Mutational analysis of a minibinder against an SCP2 domain-containing protein

The target, an SCP2 domain-containing protein from Streptosporangiaceae, was represented by this sequence: MGYELRVEREIPLGYTELARSLSAETSPEAAEAGFDLRGLREAGEVVVRFGDATHTIATWSTSACRLVGEPASDWQLAQLAVLSELVGGRLTGEDGEIYSIRDGILEQTGSASVLEFGKLEELLAAGPSSWSE

The starting design was a 71-residue minibinder: MYNLVKKAHQARRARRRLLASGGSVSRKDFEEFSRFVFSTIEKLKKEGSESAAKLIPFLLSFYEEIKKLVQ

Modelled complex:
């Protein structure tokens, strides 16, 4: 059993808006991020390249109107934070903690503390090396 | 460089797994969690950064919570 992070929004995210938000033609930020959708309109995956390989970072379900990821690396968590910003959402964990990017720093905000995890650029450069052995 | 992201994630995942056992935690599971918490704290003290220092009370709060559930 893993630990889910979810992209949450005040206004539910529909598939058409998701696809537009990720399109390179929509913004320089989307073009730089390089996310792509795979699968069906009703259910699919958000993927991104690192090197010569493509990696799934989140799943999409139209019935849930949500993007969900189970991070297994610093890189995936950082990618989820970028994805959440592109679609105008908040990235939250199962305990309710919030992940955000402030001045290029990935942060986790809980009920009593803010944890600065590190520079987004460095976390993204680390690549998809799994936390588990 | 000490991996704060990994350790914070591991702590949350471990805590939720222990809580999912219906509100009681075996002594063996608590001892494993305790070893994780305190070995991580020792490494965080060596790291010395402000962010590492902030993770210590977070881990201790999880430890105390789980300790209350030990059979």
């Amino acid at each position: 059993m893993g630990y889910e992070l979810r992209v949450e929004r005040e206004i539910p995210l529909g598939y058409t808006e998701l696809a537009r938000s990720l399109s390179a033609e929509t913004s320089p930020e989307a073009a730089e991020a390089g996310f792509d959708l795979r699968g069906l309109r009703e259910a699919g995956e958000v993927v991104v390249r690192f090197g010569d390989a493509t990696h799934t970072i989140a799943t999409w379900s139209t019935s849930a109107c949500r993007l969900v990821g189970e991070p297994a690396s610093d890189w995936q968590l950082a990618q989820l934070a970028v994805l959440s910003e592109l679609v105008g959402g908040r990235l939250t964990g199962e305990d309710g903690e919030i992940y955000s990017i402030r001045d290029g720093i990935l942060e986790q905000t809980g009920s009593a503390s803010v944890l600065e995890f590190g520079k987004l650029e460095e976390l993204l450069a680390a690549g998809p090396s799994s936390w588990s052995e | 460089m000490y991996n704060l992201v990994k350790k914070a994630h591991q702590a949350r995942r471990a805590r939720r797994r222990l809580l999912a056992s219906g509100g009681s935690v075996s002594r063996k599971d608590f001892e494993e969690f305790s070893r994780f918490v305190f070995s991580t704290i020792e490494k965080l003290k060596k790291e010395g950064s402000e962010s590492a220092a902030k993770l210590i009370p977070f881990l201790l709060s999880f430890y105390e919570e789980i300790k209350k559930l030990v059979q």

The site combined aromatic target residues (Tyr3, Phe117, Trp131) with acidic ones (Asp74, Glu94, Asp95, Glu97). The binder's first helix lay across them, while its third helix reached target Leu115. All structures were predicted, and all binding outcomes were computed from them rather than measured.

1. In the predictions, M1R+N3S was a large gain for binding. Binder Met1 had lacked a stable contact, whereas Arg1 lay against target Trp131 and formed backbone hydrogen bonds with Ser130 and Ser132. Binder Ser3 kept the asparagine's hydrogen bond to target Asp74 and added backbone pairing with Ser132. The binder shifted, apparently fastening its N-terminus to the target's C-terminal tail. Both mutations were carried forward.

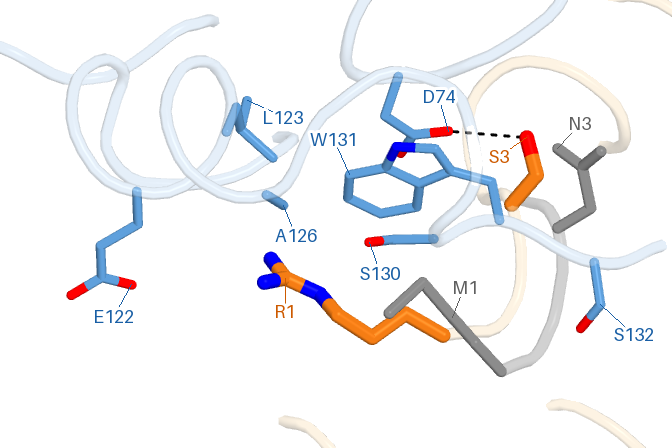
M1R+N3S near target Asp74, Trp131 and Ser132, with the old binder overlaid on the new pose (old side chains gray, new orange, target blue). These views use one predicted model apiece and draw its polar contacts as dashes; the text follows the consensus of the predictions, so the two can differ.

2. The R1M+R13T+S51V+F58I mutant looked like a large step backward in modelled binding from the best design so far. It could not be placed reliably. Possible costs included binder Arg1's hold on the target's tail and binder Arg13's reach to target Met1, Gly2 and Tyr3.

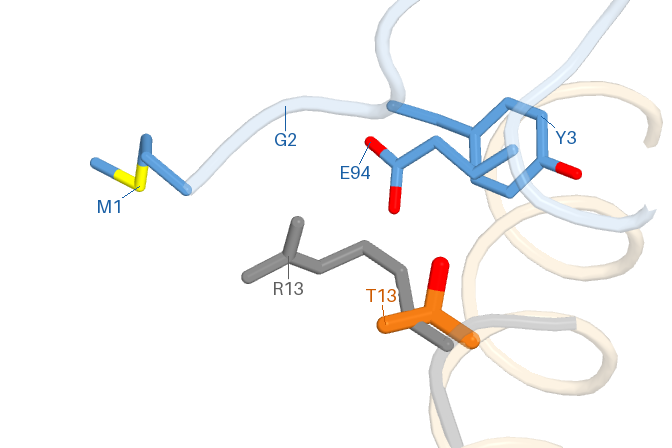
R13T overlaid on the earlier pose, near target Met1, Gly2 and Tyr3.

3. Next came S3N+A8V+S51E+L55V, which was predicted to hurt binding. Binder Asn3 still bonded to target Asp74, but the pairing with Ser132 disappeared. Binder Val8 gained packing against target Leu115 and Phe117, while the shorter Val55 only grazed that leucine. Binder Glu51 sat beside target Glu116, where like charges probably repelled.

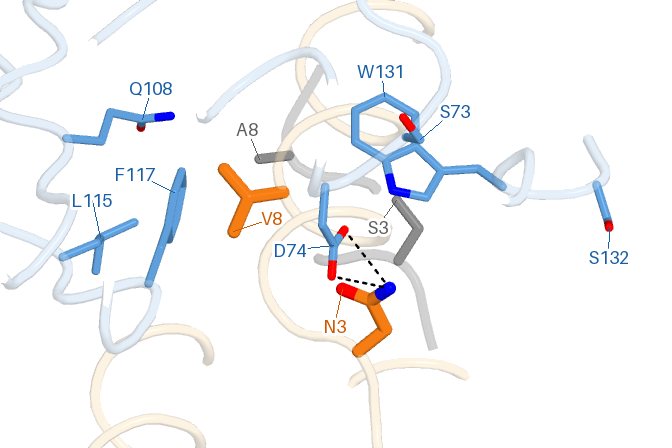
S3N+A8V near target Asp74, Leu115, Phe117 and Ser132.

4. For Y2F+L4V, the model indicated greatly impaired binding. Without the tyrosine hydroxyl, binder Phe2 lost contact with target Glu133. Binder Val4 still met target Phe117 but lacked the backbone hydrogen bond to Asp74. Pairing with target Ser132 also vanished, suggesting that even conservative changes could loosen the binder's N-terminus.

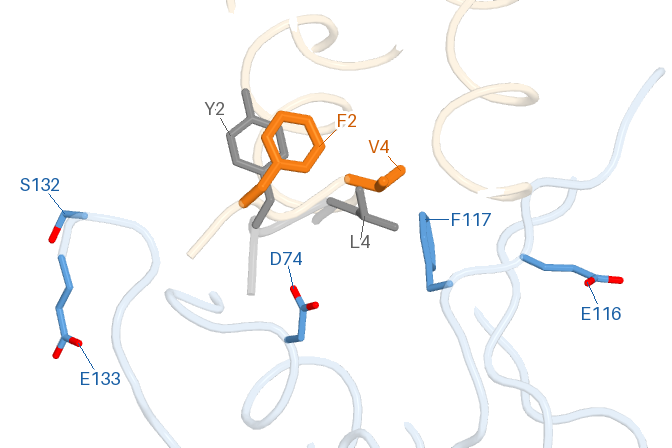
Y2F+L4V near target Asp74, Phe117 and Glu133.

5. The predicted outcome of R1K+K6S+R15Y+F58Y was a large loss of binding. No dependable complex emerged. Binder Lys6 and Arg15 had formed salt bridges with target Glu133 and Asp95, respectively, which neutral replacements could not reproduce.

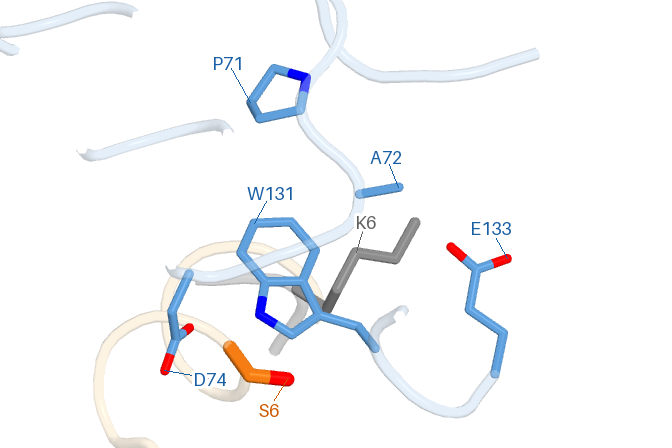
K6S near target Ala72 and Glu133.

6. As modelled, V5F+K6Q+S51T+L55D was a large loss for binding, and its placement was uncertain. Binder Val5 had nestled against target Asp74, Leu77 and Phe117, where phenylalanine may have been too bulky. Binder Asp55 introduced charge where leucine had met the nonpolar target Leu115.

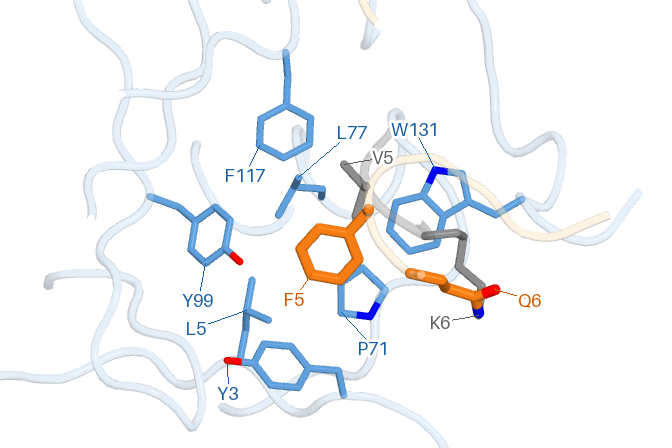
V5F+K6Q near target Pro71, Leu77, Phe117 and Trp131.

7. The L4F+K54Y mutant looked like a major setback for predicted binding. Despite its size, binder Phe4 scarcely reached target Phe117, against which leucine had rested. Binder Tyr54 gave up the lysine's salt bridge to target Glu116 for only glancing contacts, and binder Arg1 released target Trp131.

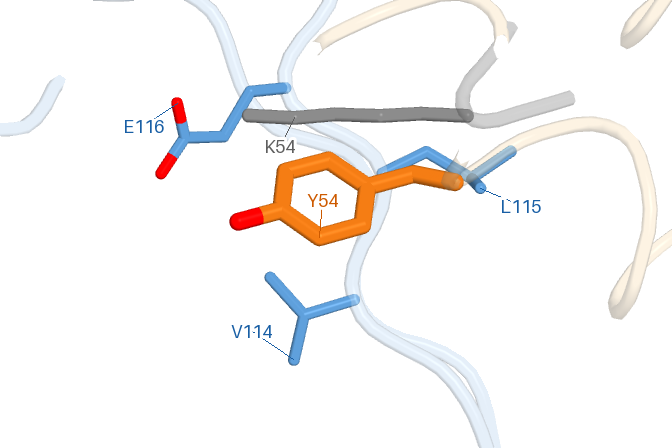
K54Y near target Val114, Leu115 and Glu116.

8. The next variant, L4E+V5L+Q10R+F58A, was predicted to hurt binding severely. Its position was unresolved. Binder Leu4 and Phe58 had covered target Phe117 and Leu115, respectively, and a charged glutamate and a small alanine probably suited that hydrophobic surface poorly.

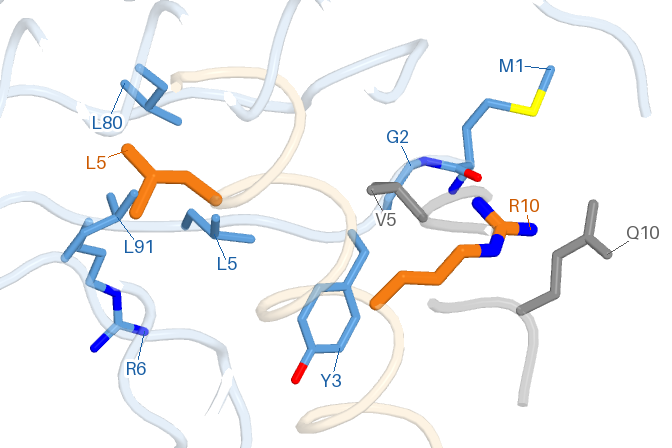
V5L+Q10R overlaid on the earlier pose, near target Met1, Tyr3 and Leu5.

9. For R12Y+S51L, the model returned sharply impaired binding, without a trustworthy arrangement. Binder Arg12 had formed salt bridges with target Asp95 and Glu97 and hydrogen bonds with Gln108 and Ser111. Uncharged tyrosine presumably could not sustain this network, while binder Leu51 lacked serine's hydroxyl for bonding to the backbone of target Glu116.

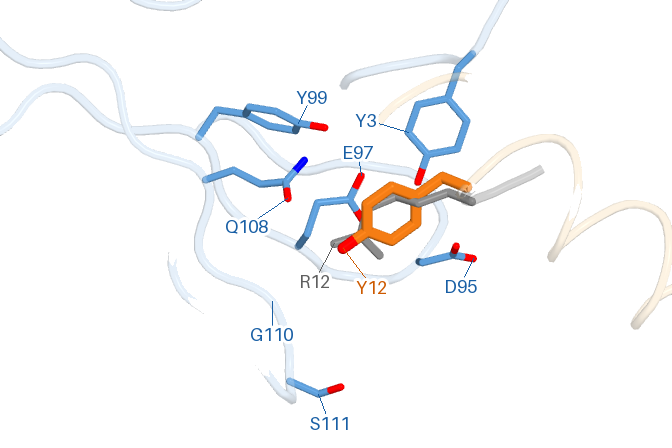
R12Y near target Asp95, Glu97 and Gln108.

10. The computed outcome of S3E+R13K was a large loss of binding. Binder Glu3 lost serine's bonds to target Asp74 and Ser132, plausibly through repulsion by the aspartate. In the shifted complex, binder Lys13 only brushed target Met1, Gly2 and Tyr3, where arginine had packed.

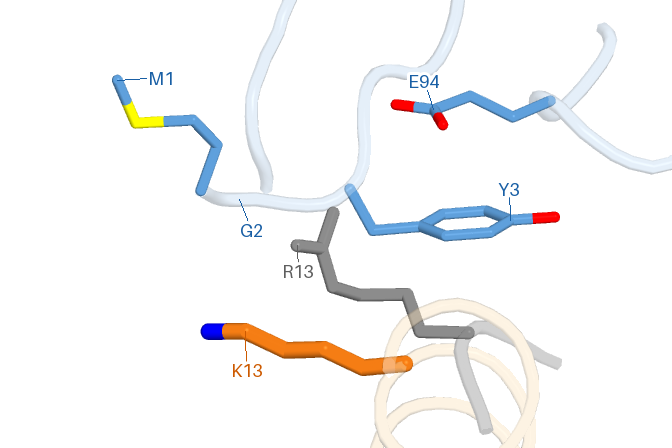
R13K near target Met1, Gly2 and Tyr3.

11. In the predictions, R1L+R16Y was a heavy loss for binding. No reliable placement was found. The mutations replaced the binder arginine lying against target Trp131 and removed the charge with which binder Arg16 had engaged target Glu94 and Asp95; either could have mattered.

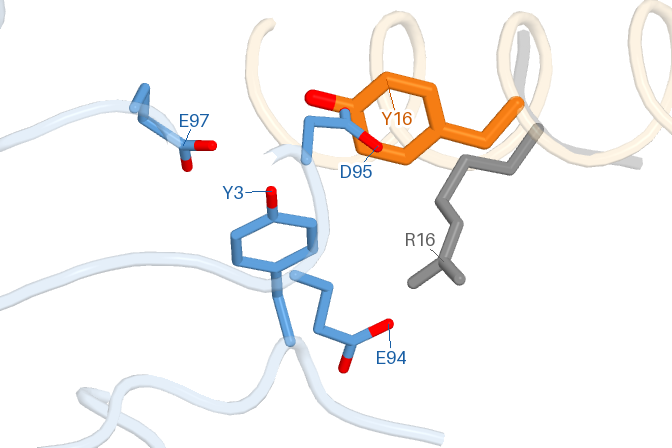
R16Y overlaid on the earlier pose, near target Glu94 and Asp95.

12. The R12W+R16E mutant looked like a large step backward in computed binding, with no well-defined complex. Both binder arginines had paired with the acidic patch formed by target Glu94, Asp95 and Glu97. Neutralizing one and reversing the other probably turned attraction into repulsion.

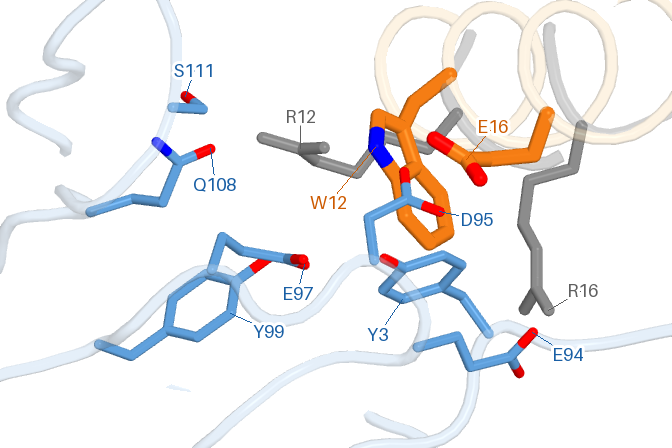
R12W+R16E overlaid on the earlier pose, near target Glu94, Asp95 and Glu97.

13. Then came Y2A+K6G+H9F+R12Y, which was expected to hurt binding greatly. Its contacts could not be assigned. Binder Tyr2 and Lys6 had held target Glu133, and binder His9 had made a hydrogen bond to target Tyr99 that phenylalanine could not supply. The charge of binder Arg12 was also gone.

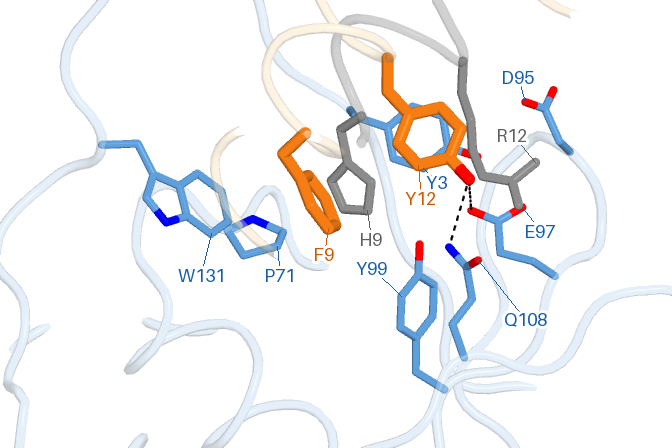
H9F+R12Y near target Tyr3, Glu97 and Tyr99.

14. For Y2T+V5K, the model indicated strongly impaired binding and left the orientation unsettled. Lysine at binder position 5 would probably have forced a charge against target Leu77 and Phe117, while threonine replaced the tyrosine that had rested on target Glu133.

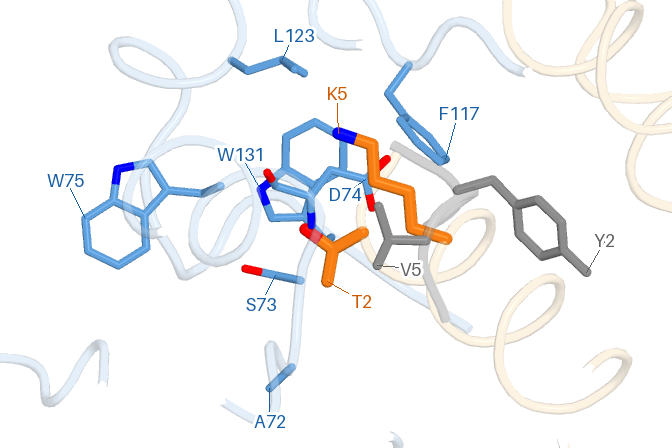
Y2T+V5K overlaid on the earlier pose, near target Asp74, Phe117 and Trp131.

15. The predicted outcome of R1M+R12K+L44A+F58M was a large loss of binding, with no credible placement. Binder Lys12 retained the charge but lacked arginine's branched hydrogen-bonding group. That may have mattered, although the binder residues facing target Trp131 and Leu115 changed too.

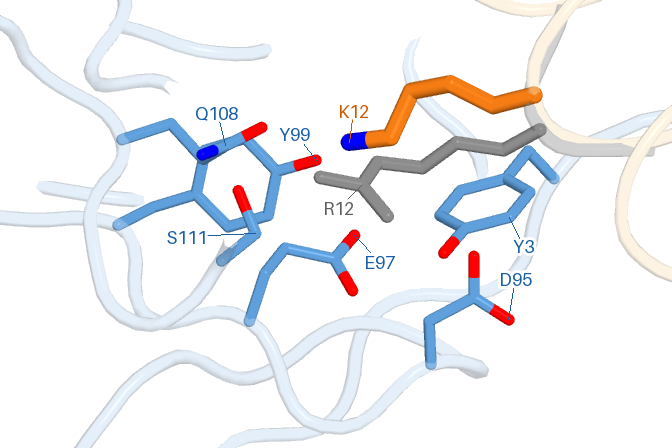
R12K overlaid on the earlier pose, near target Asp95, Glu97 and Gln108.

16. As modelled, Y2Q+R12L+R13V+S51N was a loss for binding. Binder Leu12 and Val13 still touched target Tyr3, but the arginines' salt bridges and hydrogen bonds were absent. Binder Gln2 lost target Glu133, and binder Asn51 hardly met target Glu116. Packing apparently could not replace the polar contacts.

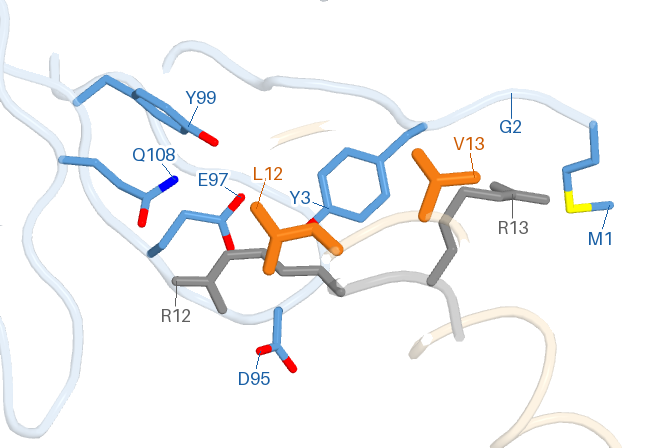
R12L+R13V near target Tyr3, Asp95 and Glu97.

17. The S3D+S51P mutant looked like a major setback for predicted binding and could not be positioned with confidence. An acid at binder position 3 may again have been repelled by target Asp74. Proline at binder position 51 could not donate serine's hydrogen bond to target Glu116 and may have disturbed the third helix.

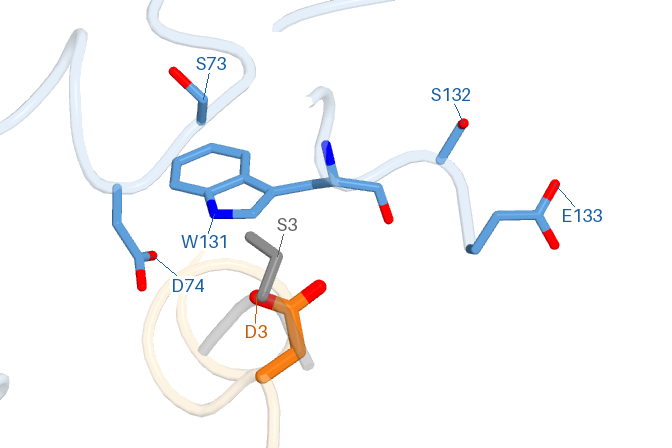
S3D near target Asp74 and Ser132.

18. Next came Q10R+R13K+S26P+K54M, which was predicted to help binding. Binder Lys13 preserved the packing at the target's N-terminus and bonded to the backbone of its Met1 as well as Gly2. Binder Met54 traded a salt bridge with target Glu116 for packing across Leu115 and Glu116, which plausibly suited its nonpolar chain. Binder Arg10 lost glutamine's hydrogen bond to target Glu133, and position 26 had no stable contact before or after, so contacts explained no benefit from either. Credit could not be divided, but the presence of R13K here suggested that S3E had driven the loss in variant 10. All four mutations were kept.

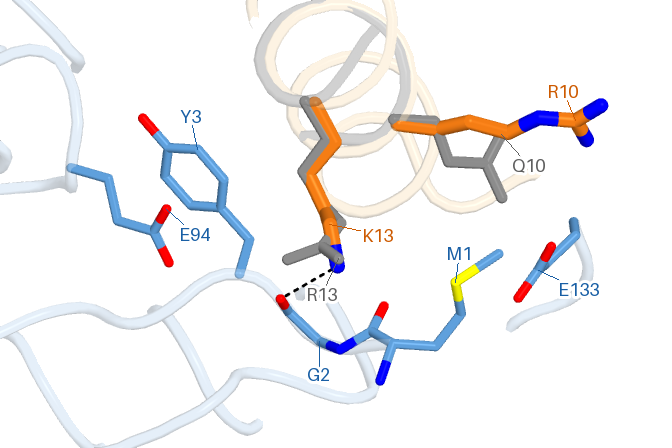
Q10R+R13K near target Met1, Gly2, Tyr3 and Glu133.

The best design overall carried M1R+N3S+Q10R+R13K+S26P+K54M and was predicted, with a confidently modelled interface, to bind far better than the start: RYSLVKKAHRARKARRRLLASGGSVPRKDFEEFSRFVFSTIEKLKKEGSESAAMLIPFLLSFYEEIKKLVQ

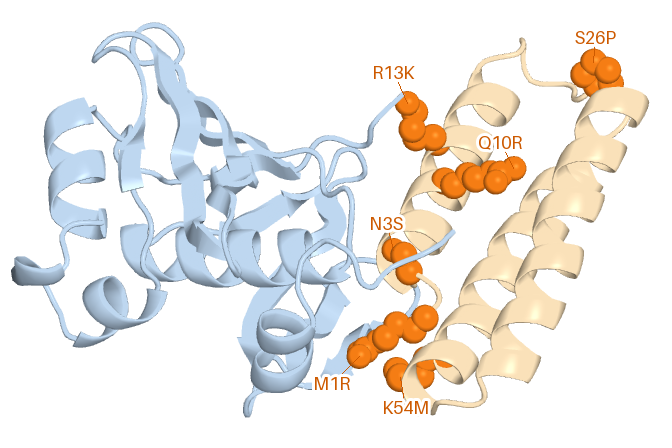
The final complex, with the target pale blue, the binder pale orange and side chains differing from the start as orange spheres.

The predictions favored a binder whose N-terminus paired with the target's tail: Arg1 against target Trp131, Tyr2 and Lys6 at target Glu133, and a small, neutral Ser3 beside target Asp74. Aliphatic binder Leu4 and Val5 covered target Phe117, and binder His9 bonded to target Tyr99. Binder Arg12 and Arg16 answered the acidic patch, while a long basic residue at position 13 reached the target's N-terminus. On the third helix, Ser51 bonded to the target backbone, and nonpolar Met54, Leu55 and Phe58 gathered around target Leu115.

The predictions disfavored acids at binder position 3, aromatic bulk or charge at positions 4 and 5, and replacement of Arg1, Tyr2, Arg12, Arg16 or Ser51. Because every variant combined mutations, these individual preferences remained inferences.